# Recognizing the strands of elongation factor P

A site built largely from β-strands poses a double problem. Backbone groups need hydrogen-bond partners in register, while the side chains, here a mixture of oily and acidic ones, need neighbors of matching shape and charge. The target is bacterial elongation factor P, and the binder is a 70-residue miniprotein. All structures and binding effects here are computed, not measured, and may be mistaken.

Target sequence: MGFVFMDNESYEQLPVAQELLGDGAKFLKEGEKVNISFDGTDIVGLELPIVVELKIVETVPGVKGDTATGGTKPAVVETGASVNVPLFLNEGDKIRVDTRTGQYLERAKTE

Starting binder: GFRLRARAEPVDDDHARITLLAYRADDPDEAHAVELASGVLRRDALGTRQFRLLRRFSPREIRERLRRRR

In silico complex, binder last:
Amino acid sequence: MGFVFMDNESYEQLPVAQELLGDGAKFLKEGEKVNISFDGTDIVGLELPIVVELKIVETVPGVKGDTATGGTKPAVVETGASVNVPLFLNEGDKIRVDTRTGQYLERAKTE
Amino acid sequence: GFRLRARAEPVDDDHARITLLAYRADDPDEAHAVELASGVLRRDALGTRQFRLLRRFSPREIRERLRRRR
Repeated sequence: MGFVFMDNESYEQLPVAQELLGDGAKFLKEGEKVNISFDGTDIVGLELPIVVELKIVETVPGVKGDTATGGTKPAVVETGASVNVPLFLNEGDKIRVDTRTGQYLERAKTE
Repeated sequence: GFRLRARAEPVDDDHARITLLAYRADDPDEAHAVELASGVLRRDALGTRQFRLLRRFSPREIRERLRRRR
């Protein structure tokens, strides 16, 4: 996966390969901010947002009424990534995800 | 599969062009690579700059571009 970022002040564009961004890149949607540290044109540091808000675009029903089956189900978010989420969540719900771990943190506000 | 590489080339004393290249894993010759994107960036002394994500290239899109080159 490849990415193009735009400097918020100069509007200069920087293309980046996913390898440089790490596993958290799959949770970045358009408009997400990153801080990139340079020495000349060499990237020497990169900070992704720790928490991002993502909309669930696809999930399957959980097995209702049975704690022995666990409390999570896979969901696909708007960036195409998969996140395990609590059974009570549905398509259209917004969630907060930790970009370092890929884990569901909490339901985000819809208002 | 395919691989991605970013390459920096000087434009002048103060600017470089950053190019994102894709190439087939079984053909690592950069002369055969396909350019996905490029931008001109001012070279700074050590510093941190804030960016926003403008665009993503999916694996399917990258594979399609590599197929068209051949």

The binder's fourth strand, G47 to F57, pairs with target backbone on both sides. Every swap is in the binder, and each mutant is compared with the template, the best design so far.

## A37V and L54E

Binder A37 grazes target V4 and P15, while L54, in the fourth strand, packs against target V4 and Q13. Following these swaps, predicted binding is reduced. V37 fits against target V4 and P15. E54 hydrogen-bonds to target Q13 and meets M6, but stops packing on V4. A charge beside oily residues may be costly, though either swap could be responsible.

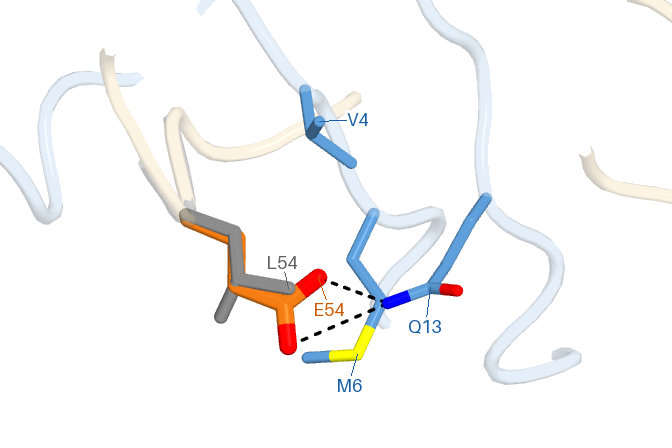
L54E beside target V4, M6 and Q13, with the old side chain gray, the new one orange and target residues blue. The close-ups each come from a single predicted structure, whose polar contacts are dashed; a bond that most other predictions lack is treated as absent in the text.

## R42F

R42, in the binder's third strand, has a backbone hydrogen bond to target E12. R42F greatly weakens predicted binding. No reliable pose emerges, but an uncharged ring plausibly suits this acidic neighborhood poorly.

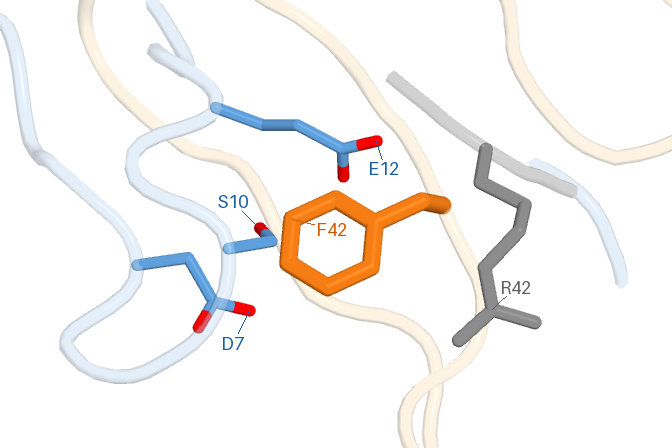
R42F, superimposed on the template's pose, with target D7, S10 and E12.

## Q50R and F51A

Binder Q50 hydrogen-bonds to target N8 and touches K33. F51 nestles among target F5, M6, D7, L14, I36 and F38. The sequence containing both swaps is predicted to bind more loosely. Backbone pairing survives, but R50 loses the side-chain bond and A51 packs only on target I36. An emptied hydrophobic pocket is a likely, though not isolated, cause.

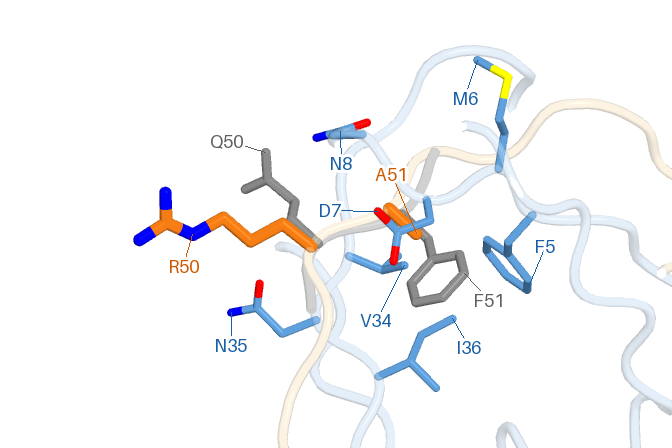
Q50R and F51A among target F5, M6, D7, N8 and I36.

## A8E and F57I

A8, in the binder's first strand, brushes target T41. F57 pairs with target G2 and rests on G2 and V4. Here the prediction is that binding is up. E8 hydrogen-bonds to target T41 despite the like charge of nearby D42, I57 keeps only the G2 contacts, and binder R42 gains a salt bridge to target E12. The added polar bonds may explain the gain, which belongs to the pair. This mutant becomes the template.

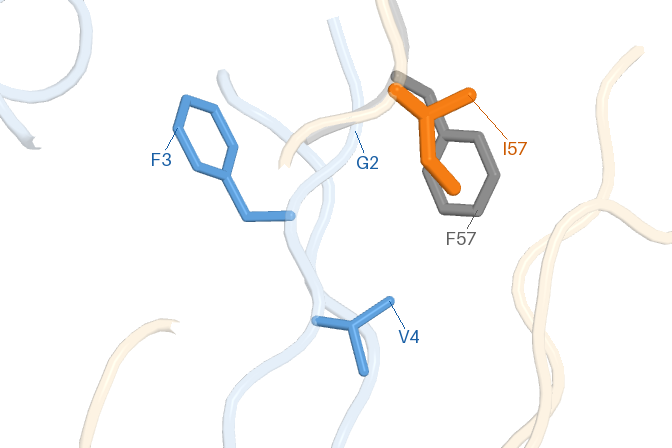
F57I beside target G2, F3 and V4.

## D44Y

D44, in a binder loop, bonds backbone to backbone with target G40. Following D44Y, predicted binding is sharply reduced. Y44 packs on target F38, but the G40 bond disappears and binder I18 leaves target L14 and P15. The ring seems to find its partner by displacing other contacts.

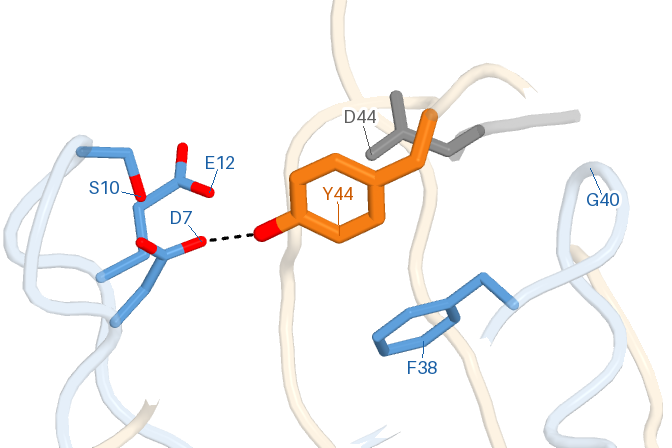
D44Y with target E12, F38 and G40.

## R43K

Binder loop residue R43 leans on target T41. R43K has essentially no effect on predicted binding. Lysine makes the same contact, suggesting that either long, basic side chain serves. The template keeps R43.

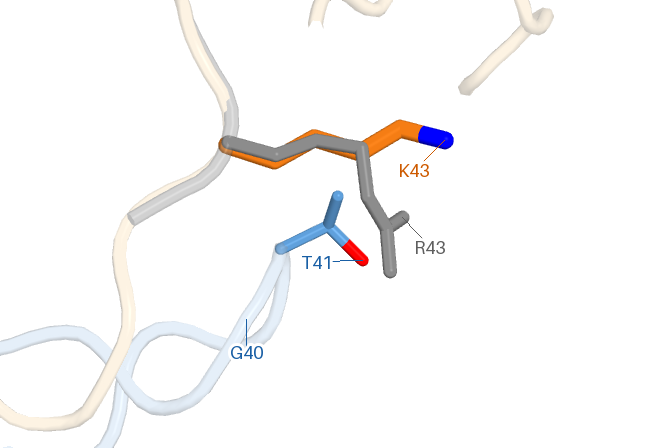
R43K beside target G40 and T41.

## R43G and I62Q

R43 rests on target T41, and I62, in the binder's helix, on target M1. The sequence containing these swaps is predicted to bind far more loosely. Its placement is too uncertain to read contacts. Glycine may slacken the loop, or polar glutamine may suit the methionine poorly.

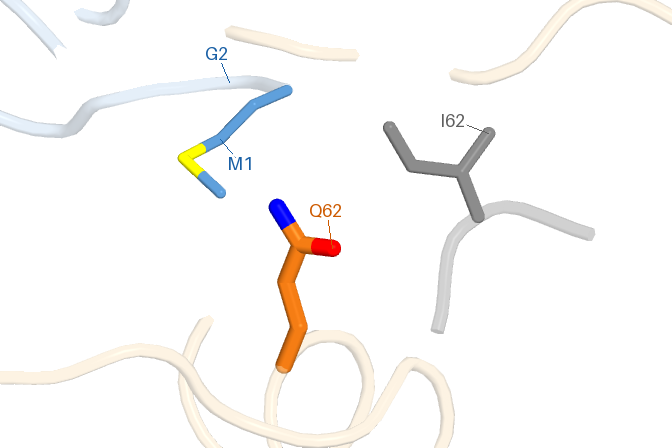
I62Q, superimposed on the template's pose, near target M1 and G2.

## E8L and I18T

Binder E8 hydrogen-bonds to target T41, and I18, in the second strand, covers target L14 and P15. For this pair, the computed verdict is that binding is far down. L8 merely packs on T41. T18 keeps its neighbors and bonds to the backbone of target Q13, while binder R42 loses its salt bridge. Both lost polar bonds and a less oily cover for L14 could contribute.

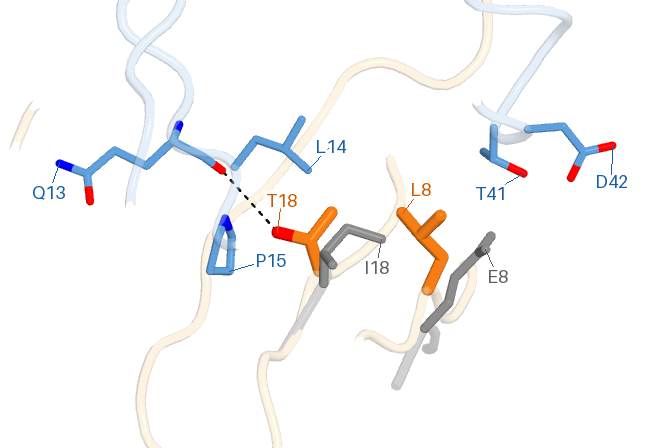
E8L and I18T with target Q13, L14, P15, T41 and D42.

## R49A and L54W

R49, in the binder's fourth strand, forms salt bridges with target D7 and E12 and packs on F38. L54 touches target V4, M6 and Q13. Following these swaps, predicted binding is greatly reduced. Both positions keep their backbone bonds, but A49 loses its side-chain contacts and W54 packs only on M6. Binder R42 also loses its bridge to E12. Uncompensated target acids probably matter, though tryptophan may share the blame.

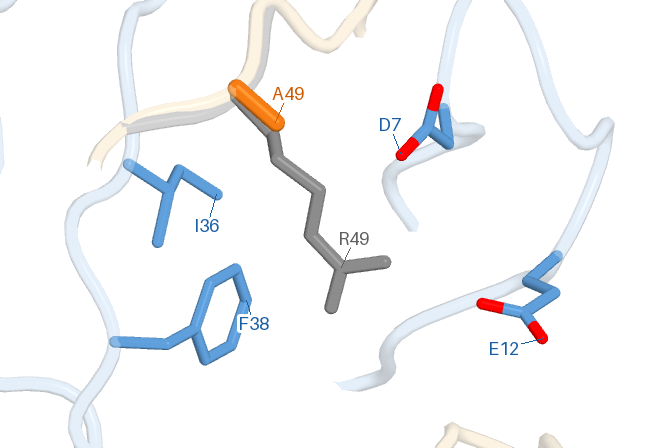
R49A with target D7, E12, I36 and F38.

## R49W

This swap changes only R49, the partner of target D7, E12 and F38. R49W severely weakens predicted binding. No dependable pose results. Together with the alanine mutant, this suggests that bulk cannot replace positive charge here.

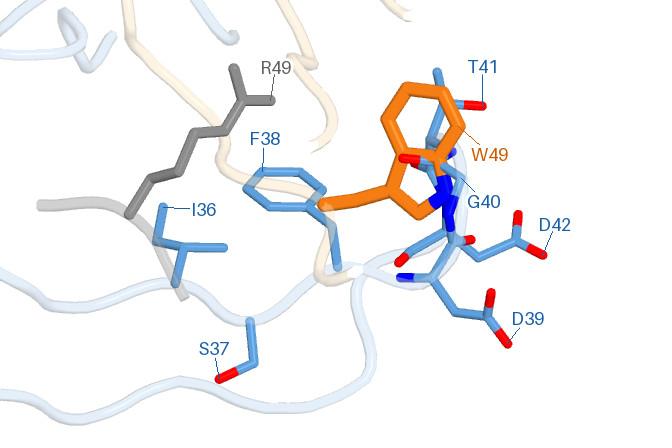
R49W, superimposed on the template's pose, near target I36, S37 and F38.

## R42K and F51I

Binder R42 packs on and forms a salt bridge with target E12, while F51 fills its hydrophobic pocket. The sequence containing these swaps is expected to bind more loosely. K42 retains only the backbone bond. I51 meets target V34 but misses L14 and F38, and binder Q50 loses its bonds to target N8. Both replacements may simply be too short.

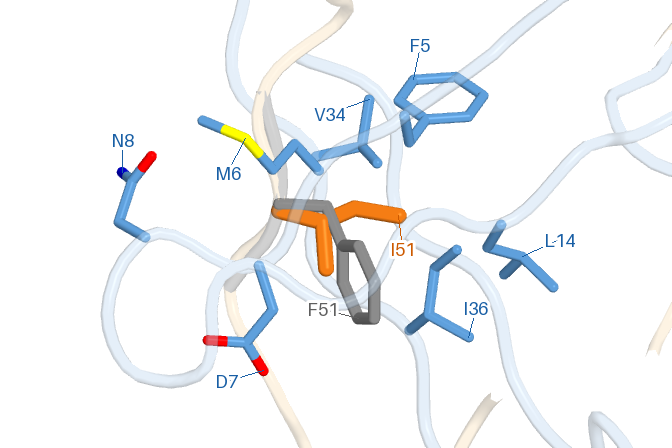
F51I among target F5, M6, L14, V34 and I36.

## G39A

G39, in the binder's third strand, lies just within reach of target Q13 and P15. The prediction for G39A is that binding is down. The methyl group presses on Q13, and binder L20 loses target P15, as though the added bulk wedges the surfaces apart.

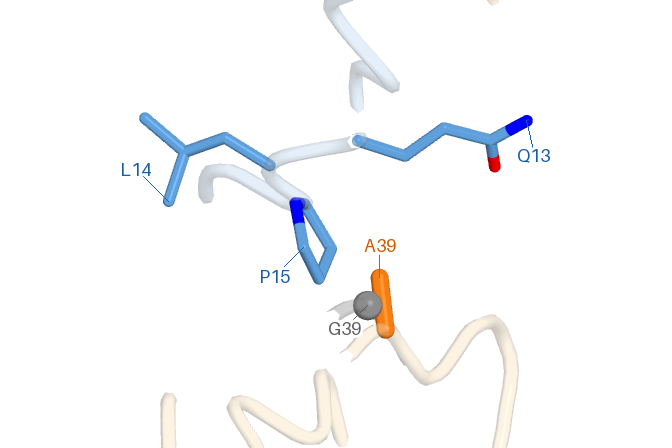
G39A beside target Q13, L14 and P15.

## D44R

Binder D44 contacts the target only through its backbone bond to G40. Following D44R, predicted binding is enhanced. R44 preserves that bond, unlike tyrosine, and forms a salt bridge with target E12. Binder R42 and R49 give up their bridges to E12, so the likely benefit is replacing a negative charge with a positive one near target acids. This mutant becomes the template.

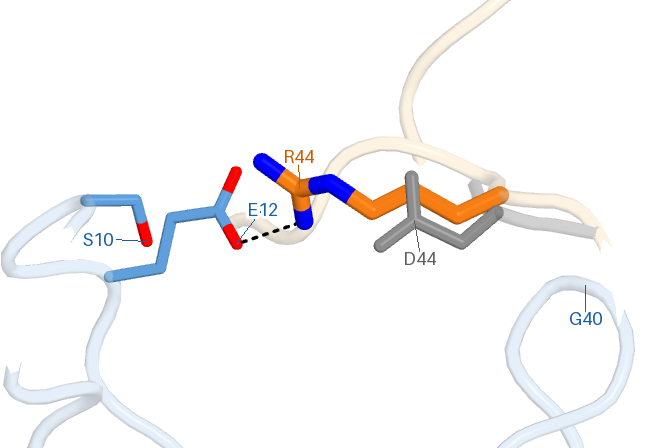
D44R with target S10, E12 and G40.

## R42K and F51V

R42 now has just its backbone bond to target E12, and F51 still reaches target L14 and F38. The pair of swaps weakens predicted binding. K42 keeps the bond, whereas V51, like isoleucine, falls short of L14 and F38. This points toward the missing ring, although lysine's effect is not separated.

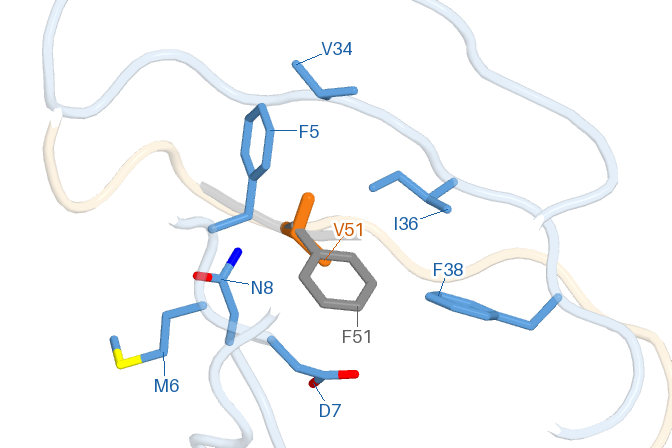
F51V among target F5, M6, V34, I36 and F38.

## V40A

V40, in the binder's third strand, only skims target E12 and Q13. The sequence containing V40A is predicted to bind much more loosely, with no trustworthy pose. Such faint contacts do not explain this; valine may instead stabilize the binder's own sheet.

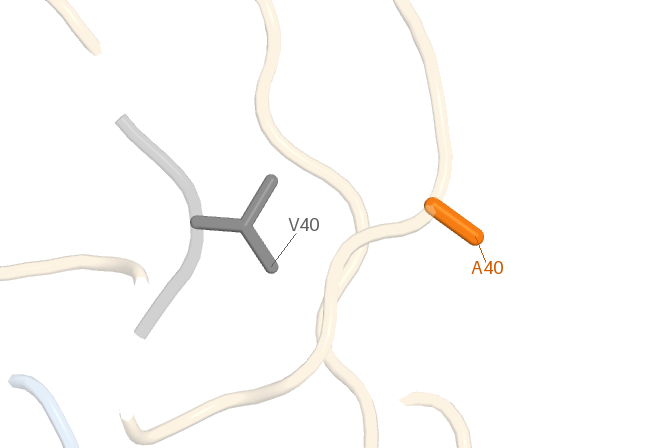
V40A, superimposed on the template's pose, with no target residue close enough to draw.

## A37R

Binder A37 sits lightly against target V4 and P15. For A37R, the computed verdict is that binding is sharply down. The pose is unresolved. Since the valine mutant also lost ground, this nonpolar spot may have little spare room.

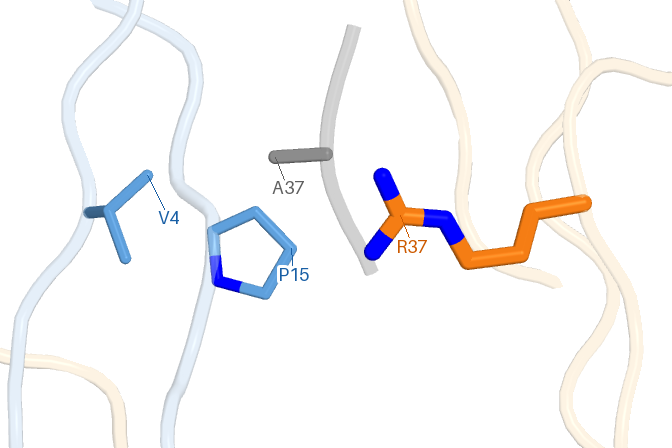
A37R, superimposed on the template's pose, near target V4 and P15.

## L46M

Binder loop residue L46 lies against target D39. Following L46M, predicted binding is essentially unaltered. Methionine makes the same contact, presumably because it is similar in size and oiliness. The template keeps L46.

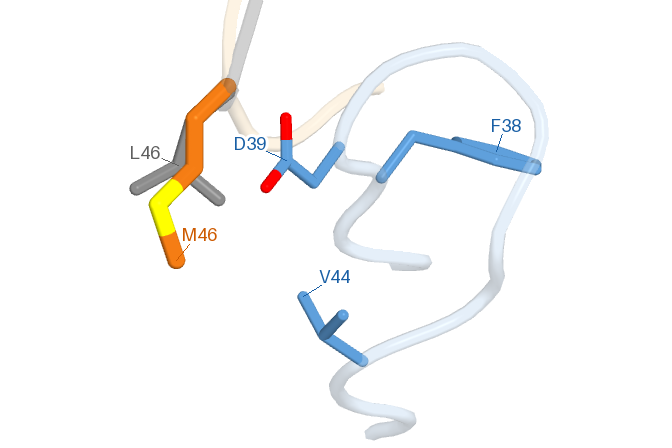
L46M with target F38, D39 and V44.

## What the site asks of a binder

The best design carries A8E, F57I and D44R. Its modelled interface is confident, and it is predicted to bind far better than the start.

Final binder: GFRLRAREEPVDDDHARITLLAYRADDPDEAHAVELASGVLRRRALGTRQFRLLRRISPREIRERLRRRR

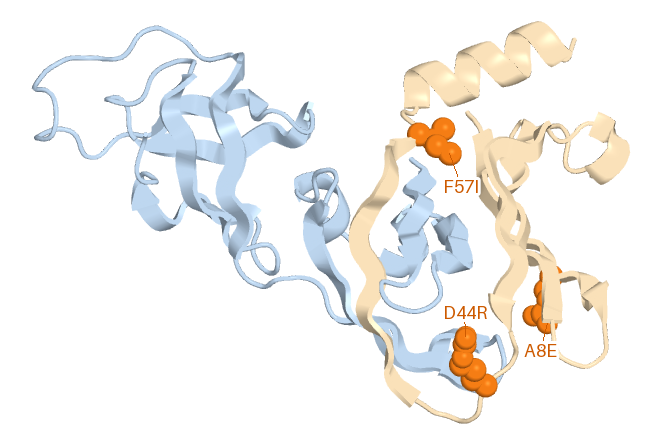
The final complex, with the target pale blue, the binder pale orange and side chains that differ from the start as orange spheres.

The predictions favor a fourth strand that pairs with target backbone along its length. They favor phenylalanine at binder position 51, reaching target L14 and F38, and arginines at 42, 44 and 49, facing the acidic patch of target D7 and E12. Oily binder residues I18, L54 and I62 are best retained, as is Q50, although each changed only alongside another swap. E8 and I57 are supported as a pair.

Conservative swaps appear tolerable at binder positions 43 and 46. The predictions argue against aromatic rings at 42, 44 or 49, extra bulk at 37 or 39, and trimming V40, however little it touches the target.